Mutating an antibody Fv against a Pseudomonas VF_A0006 family four-cysteine protein

The starting design was an antibody Fv that sat with both chains against the helices of its target, a VF_A0006 family four-cysteine protein from Pseudomonas. All structures here were modeled, and the effects on binding are estimates that have not been tested by experiment.

Target sequence: MSYKVSAICFLVMAFSSGAFADDDEYNACLLQYQKDAKTNLSAYLIEYACRKTYQEGAFLLGKEKAYYECLLKNIPGVENSMAVNQIQNACRRQYLE

Starting design: VH: EVKLVESGGDLVKPGGSLKLSCAASGFTVRKYLMSWVRQTPDKRLEWVATITPYQGSTYYPDSVKGRFTISRDNAKNTLYLQIDSLKSEDTAIYFCARGEFLPIYAYWGQGTSVTVSS VL: DIVMTQSPATLSVTPGDRVSLSCRASQTVGENLHWYQQKSHESPRLLIKFAKTLLSGIPSRFSGSGSGSDFTLSINSVEPEDVGVYYCQNSVDFLTTFGGGTKLEIK

A model of the two together, with the target as the first chain:
């Protein structure tokens, strides 16, 4: 059983700098995660992570990608802004520090 | 290379209105969290407005909510602060500041001075 | 709102002294605490972000420590150009607040 997204698909999409491909993935990211945003901070951080990953990702380091994925995985559904901020800090410590 | 230049500060009477401008160069205003921070005569710093990148959601402290409006003109690469119903406690130097993903300000303008006569 | 309390209000020192500036938050801010320096007639300058991360170009004599609600900015050996007011700021979310400042003077 495979637990990973295909690296080939990612590399092809990263090489393609077409605005339509970037917009489609960004919008899909918003549609997937924003429905569960429970605070203004959550909605902001979800948009930020989607944008950094799918519109600004051409020069993104692997650890930066892991950070944004950590935000998208753990922030949706959290109902308290302080908890959202604590999750953001935990993701930063785990992947960027 | 990043530069923020505020303007529009003036001497105004209580109850009046004023619109401050912040001309940005070296970056695209739409791409960053932008804020207004004021410094009152006693040297205290107070955040008064934020606009988020792209979506442009706005946030204010309760002390100014309903009277202050932050906006931007992406074509002019300029941030604005509209201040209505001016009060004496609005007397301050108003700084334009560029944030990151949170209001952490590595870049500031020089400030523009607003004085509300009592 | 999170109240940021700085002490002392004024600190008078001799060049070469080691100094520590205190910042206390009324509730936990985790590591979302930042330090600014403001010299006379200048805009604030970000020195340290996330309690302890020194910005590029800031002298290594500056350091930050603490987490949660109690934070310290330290200057290992004060130089005359360090004169100014130092502010702490929380950024837990969009409702950010600053401390009242500590004025650093050379005696």
């Amino acid at each position: 059983m495979s637990y990973k997204v295909s690296a080939i698909c990612f590399l092809v999409m990263a090489f393609s700098s077409g605005a339509f491909a970037d917009d489609d993935e960004y919008n899909a990211c918003l549609l997937q995660y924003q429905k569960d945003a429970k605070t203004n901070l959550s909605a902001y951080l979800i948009e930020y992570a989607c944008r950094k990953t799918y519109q600004e990702g051409a020069f993104l380091l692997g650890k930066e990608k892991a950070y944004y994925e950590c935000l998208l995985k753990n922030i949706p559904g959290v109902e308290n802004s302080m908890a959202v901020n604590q999750i953001q800090n935990a993701c930063r410590r785990q992947y960027l520090e | 290379e990043v530069k923020l230049v505020e303007s529009g500060g003036d001497l105004v009477k209580p109850g009046g209105s004023l619109k401050l401008s912040c001309a940005a160069s070296g970056f695209t205003v739409r791409k960053y969290l932008m804020s207004w921070v004021r410094q009152t005569p006693d040297k205290r710093l107070e955040w008064v407005a934020t606009i988020t990148p792209y979506q442009g959601s706005t946030y204010y402290p309760d002390s100014v909510k309903g009277r202050f409006t932050i906006s931007r003109d992406n074509a002019k690469n300029t941030l604005y602060l509209q201040i209505d119903s001016l009060k004496s406690e609005d007397t301050a130097i108003y700084f334009c500041a560029r944030g990151e993903f949170l209001p952490i300000y590595a870049y500031w303008g020089q400030g523009t001075s607003v004085t509300v006569s009592s | 709102d999170i109240v940021m309390t700085q002490s002392p209000a004024t600190l008078s020192v001799t060049p070469g002294d080691r100094v520590s500036l205190s910042c206390r938050a009324s509730q936990t801010v985790g590591e979302n605490l930042h330090w600014y320096q403001q010299k006379s007639h200048e805009s604030p300058r970000l020195l340290i972000k996330f309690a302890k991360t020194l910005l590029s170009g800031i002298p290594s004599r500056f350091s930050g420590s603490g987490s949660g609600s109690d934070f310290t900015l330290s200057i290992n050996s004060v130089e005359p150009e360090d004169v100014g007011v130092y502010y702490c700021q929380n950024s837990v979310d969009f409702l950010t607040t600053f401390g009242g400042g500590t004025k650093l003077e050379i005696k």

Numbering is sequential along each chain. H: and L: mark the binder's heavy and light chains, and residues without a prefix belong to the target.

In CDR-H2, H:Thr52 and H:Pro53 rested against Tyr44, H:Tyr54 against Arg51 and H:Tyr59 against Asn40. From CDR-H3, H:Phe101 lay among Leu45, Tyr48 and Gln88, with a backbone hydrogen bond to Tyr44. L:Glu31 formed salt bridges with Arg92 and Arg93, L:Phe50 leaned on Arg92, and L:Asn32 hydrogen-bonded to Asn85. In CDR-L3, L:Val92 met Met82 and Asn85, while L:Phe94 covered Asn40, Leu41 and Tyr44. Each round was compared with the template, the best design up to that point.

Round 1 tried H:Y54G, which was predicted to roughly match the template. Glycine gave up the ring's contact with Arg51 and put nothing in its place, suggesting that this contact contributed little. The tyrosine stayed.

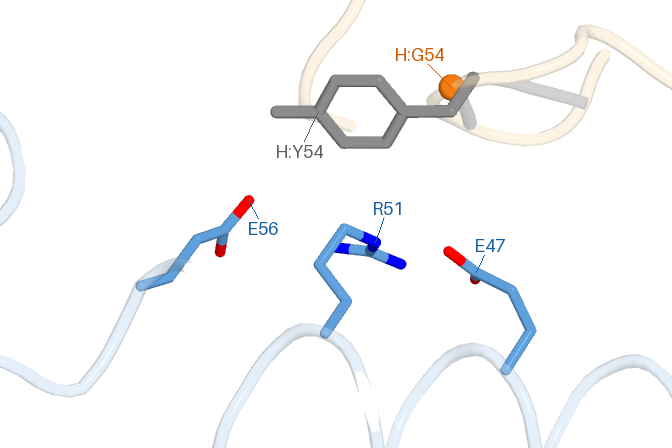
H:Y54G near Glu47, Arg51 and Glu56, with the old side chain gray, the new one orange and target residues blue. In every panel, a dashed line is a polar contact in that particular model; only those that persist from model to model count as bonds in the text.

Round 2 combined H:Y54G, L:E31S and L:V92I, and predicted binding fell far below the template's. No reliable pose emerged. Serine lacks the charge that paired with Arg92 and Arg93, a plausible cause, but the larger isoleucine beside Met82 and Asn85 could also have contributed.

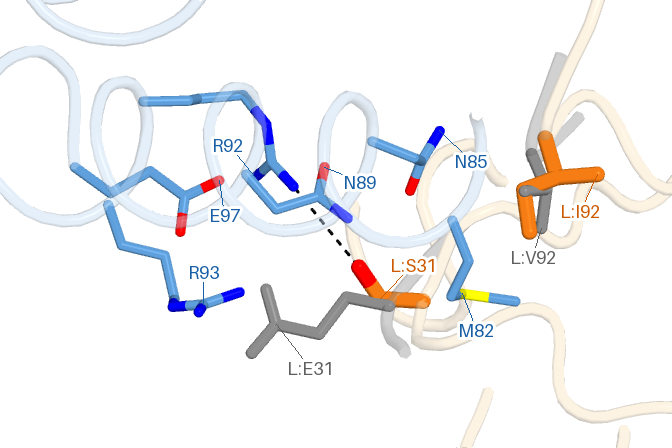
L:E31S and L:V92I with Met82, Asn85, Arg92 and Arg93.

For L:V92M in round 3, the binding outlook was likely neutral, and the template stood. Methionine kept valine's contacts with Met82 and Asn85. The hydrogen bond to Asn85 also survived, presumably because it ran through the backbone.

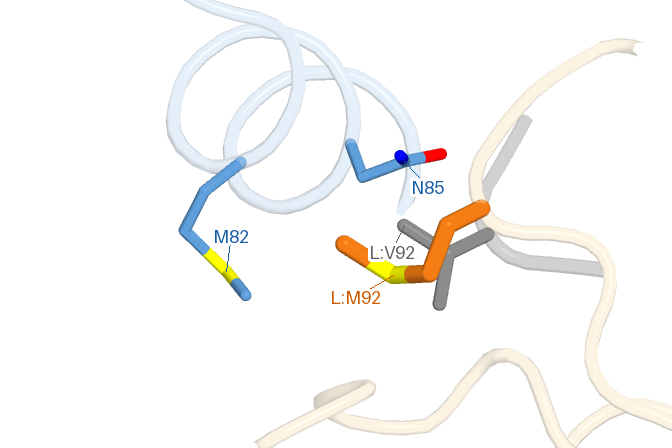
L:V92M beside Met82 and Asn85.

Round 4 evaluated H:L33Y, H:Y54F and L:D93L, and the computed call was strongly unfavorable. H:Leu33 had only grazed Tyr44, and L:Asp93 had brushed Leu41 and Ser81, while the change beside Arg51 removed just a hydroxyl. The variant could not be placed with confidence, so the contacts left the drop unexplained.

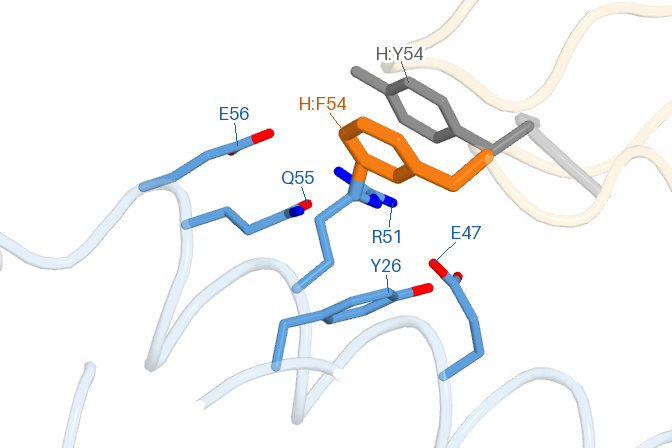
H:Y54F with Tyr26, Glu47 and Arg51.

Round 5's set, H:Y54R, H:Q55F and L:F94S, was predicted to underperform the template badly. Its pose was uncertain. Arginine may have been repelled by Arg51, phenylalanine replaced a polar group near Glu47, and serine removed the ring covering Asn40, Leu41 and Tyr44. None could be blamed individually.

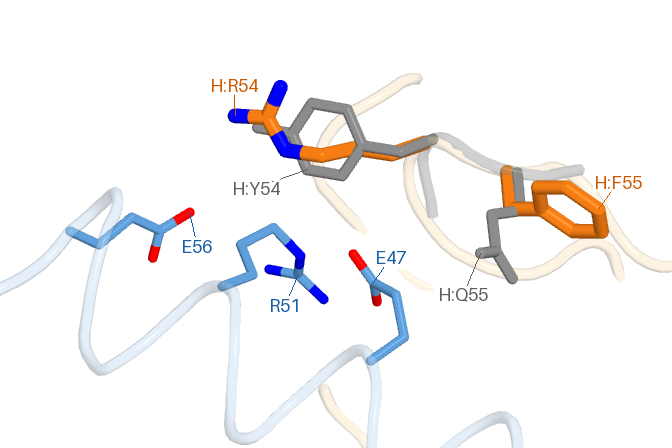
H:Y54R and H:Q55F laid onto the earlier pose, near Glu47, Arg51 and Glu56.

With L:E31D in round 6, modeled binding seemed stronger than the template's. Aspartate kept both salt bridges to Arg92 and Arg93. Neighboring L:Asn32 gained a hydrogen bond to Asn89, although L:Phe94 lost contact with Asn40. The shorter acid may have drawn CDR-L1 closer to the helix while still pairing with the arginines. This became the template.

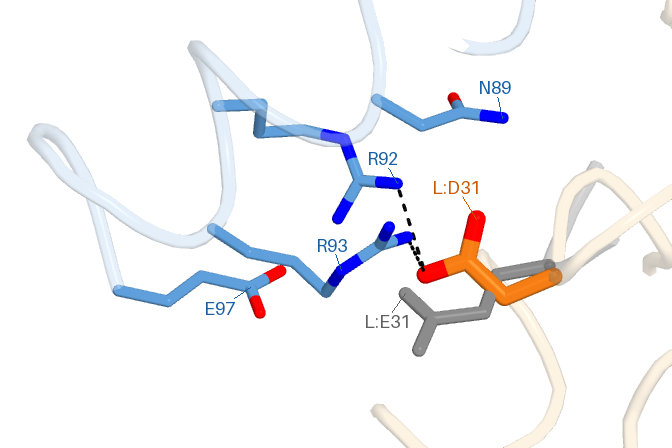
L:E31D with Asn89, Arg92 and Arg93.

Round 7 brought H:P53Y, H:Y59S and H:L102S, and the predicted outlook was strongly negative. No dependable pose was found. A bulky ring replaced the proline against Tyr44, while small serines replaced the tyrosine on Asn40 and the leucine skimming Leu41 and Gln88. Crowding and lost packing were both possible causes.

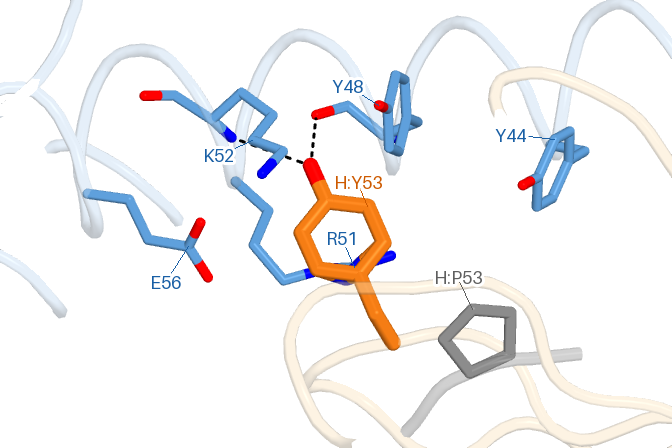
H:P53Y with Tyr44, Tyr48 and Arg51.

Round 8 tested H:Y54E, H:Y59L and H:L102K, and the prediction was very unfavorable. An acid near Arg51 looked reasonable, but it came with a lost ring at Asn40 and a charge near hydrophobic Leu41. These effects could not be separated, and the pose was too uncertain to help.

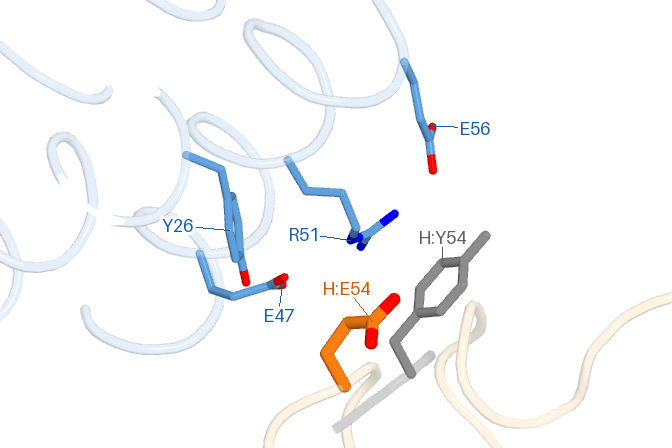
H:Y54E with Glu47, Arg51 and Glu56.

In round 9, H:T52R was predicted to fall far short of the template. Threonine had fitted against Tyr44, and with arginine the complex had no trustworthy pose. This single mutation suggested that the site had little tolerance for a long, charged side chain.

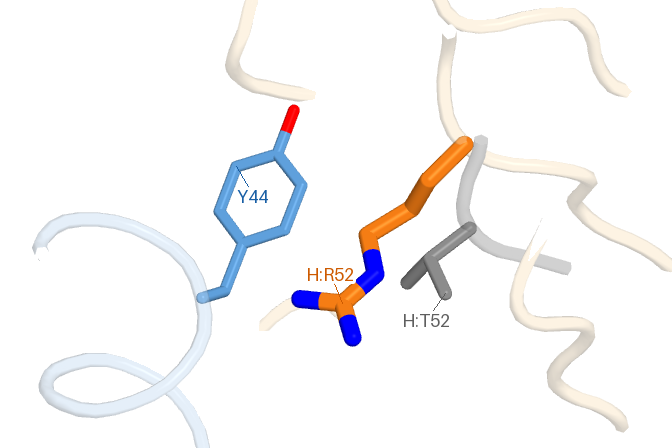
H:T52R beside Tyr44.

Round 10 made L:F50S, and expected binding strength was lower than the template's. Serine lost the ring's contact with Arg92. The L:Asp31 bridge to Arg92, the L:Asn32 bond to Asn89 and the L:Val92 packing against Asn85 went too. Gains elsewhere, including a hydrogen bond from H:Gln55 to Tyr26, did not compensate. A large side chain here probably helped hold Arg92 and the light chain together.

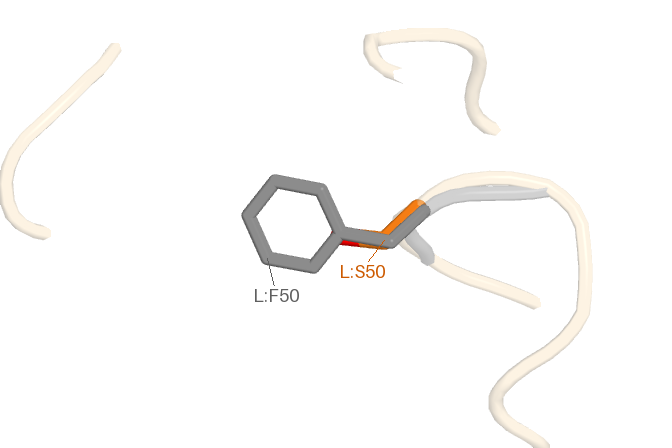
L:F50S with the old binder laid onto the new pose and no target residue near enough to draw.

For H:P53D in round 11, the computed outlook was positive. Aspartate still lay against Tyr44, and it added a hydrogen bond to that residue and a salt bridge to Arg51, neither of which proline's side chain could offer. H:Leu102 settled onto Leu41 and Tyr44, and L:Phe94 regained Asn40, while H:Phe101 lost its backbone bond to Tyr44. One small acid apparently satisfied two neighboring target groups, and it joined the template.

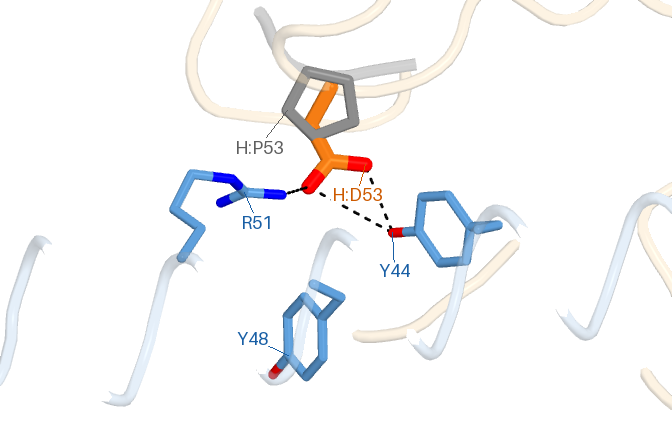
H:P53D with Tyr44, Tyr48 and Arg51.

Round 12 evaluated L:F50Y, and the modeled call was strongly unfavorable. Tyrosine leaned on Arg92 as phenylalanine had. Across the interface, H:Leu102 lost Leu41 and Tyr44, while H:Phe101 gained packing and a backbone bond with Tyr44. The local contacts did not explain so large a cost for one hydroxyl.

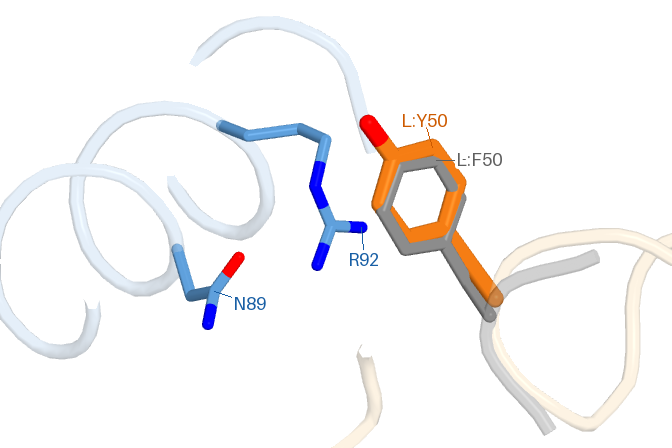
L:F50Y with Asn89 and Arg92.

Round 13 combined H:P103T, L:Q27Y and L:F50Y, a set predicted to outperform the template. L:Tyr27 lay against Met82, which glutamine had hardly reached, and L:Asp93 gained a hydrogen bond to Ser81. L:Tyr50 stayed on Arg92, and H:Thr103, like the proline before it, made no lasting target contact. Since L:F50Y alone had fared poorly, its effect was apparently offset or altered by one or both companions. All three were carried forward.

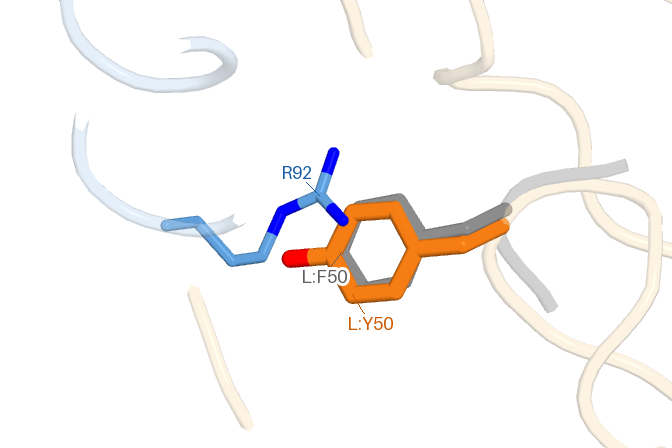
L:F50Y beside Arg92.

With H:L102I, L:T28I and L:D93A in round 14, predicted binding was far weaker than the template's. Alanine could not keep the hydrogen bond to Ser81. H:Ile102 still met Leu41 and Tyr44, but adjacent H:Phe101 lost Leu45, and L:Ile28 only brushed Met82, as threonine had. The missing bond and disturbed CDR-H3 packing were both plausible causes.

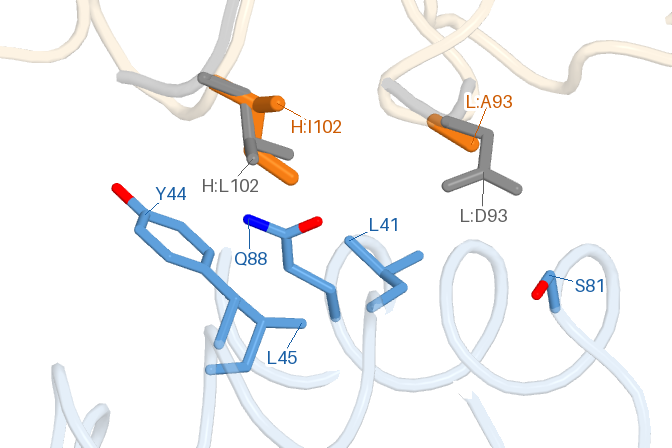
H:L102I and L:D93A with Leu41, Tyr44, Leu45 and Ser81.

For L:Y50R in round 15, the predicted outlook was neutral, so tyrosine stayed. Arginine still packed against Arg92 despite bringing like charges together. Its long side chain and flat end may have supplied the surface that serine lacked.

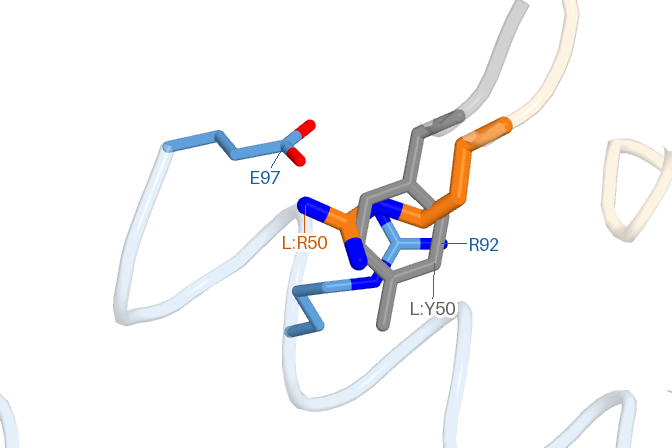
L:Y50R with Arg92 and Glu97.

Round 16 tested L:Y27W, and the computed call was neutral, leaving the template unchanged. The larger ring only grazed Met82, suggesting that tyrosine's closer contact was dispensable.

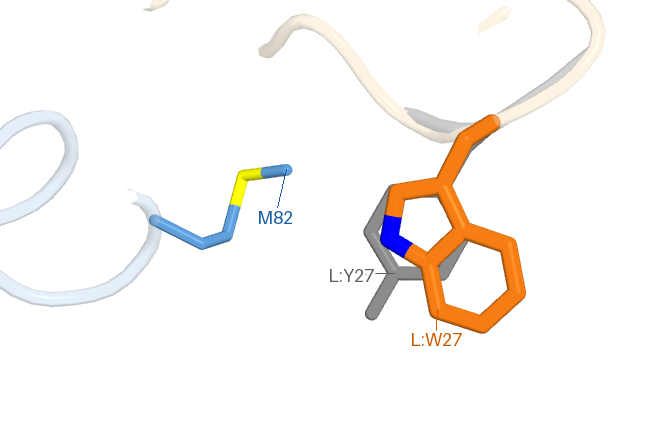
L:Y27W beside Met82.

In round 17, L:Y27T was predicted to about match the template and was not adopted. Threonine also made only glancing contact with Met82, which argued against aromatic packing there as the source of round 13's gain.

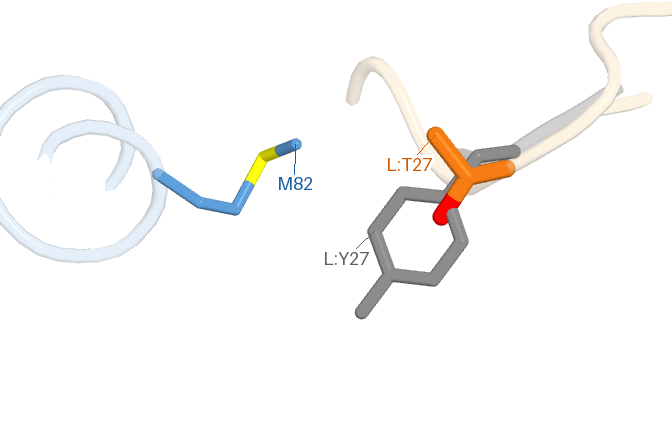
L:Y27T beside Met82.

The best design overall came from round 13 and carried H:P53D, H:P103T, L:Q27Y, L:E31D and L:F50Y. It was predicted to bind far better than the start, with a confidently modeled interface.

Final design: VH: EVKLVESGGDLVKPGGSLKLSCAASGFTVRKYLMSWVRQTPDKRLEWVATITDYQGSTYYPDSVKGRFTISRDNAKNTLYLQIDSLKSEDTAIYFCARGEFLTIYAYWGQGTSVTVSS VL: DIVMTQSPATLSVTPGDRVSLSCRASYTVGDNLHWYQQKSHESPRLLIKYAKTLLSGIPSRFSGSGSGSDFTLSINSVEPEDVGVYYCQNSVDFLTTFGGGTKLEIK

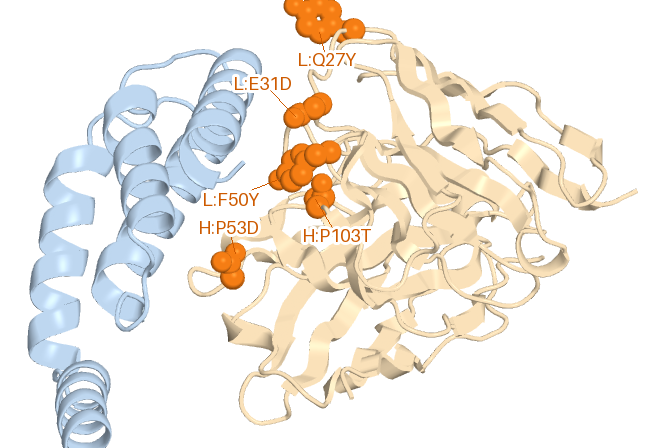
The final complex, with the target pale blue, the binder pale orange and side chains that differ from the start as orange spheres.

Taken together, the predictions favored short acids facing the target's arginines: L:Asp31 at Arg92 and Arg93, and H:Asp53 at Arg51 and Tyr44. They also favored a large side chain at L:50 against Arg92, although tyrosine's showing depended on the accompanying mutations. The best model kept hydrophobic H:Phe101, H:Leu102 and L:Phe94 over Leu41, Tyr44, Leu45 and Tyr48, with hydrogen bonds from L:Asn32, L:Asp93 and the L:Val92 backbone along Ser81, Asn85 and Asn89. H:54, L:27 and L:92 tolerated the single mutations tried. The clearest things to avoid were arginine in place of compact H:Thr52, serine at L:50, and L:F50Y on its own. Removing the acids at L:31 or L:93, stripping the rings from H:59 or L:94, and replacing H:Leu102 also looked risky, though that evidence came only from combined mutations.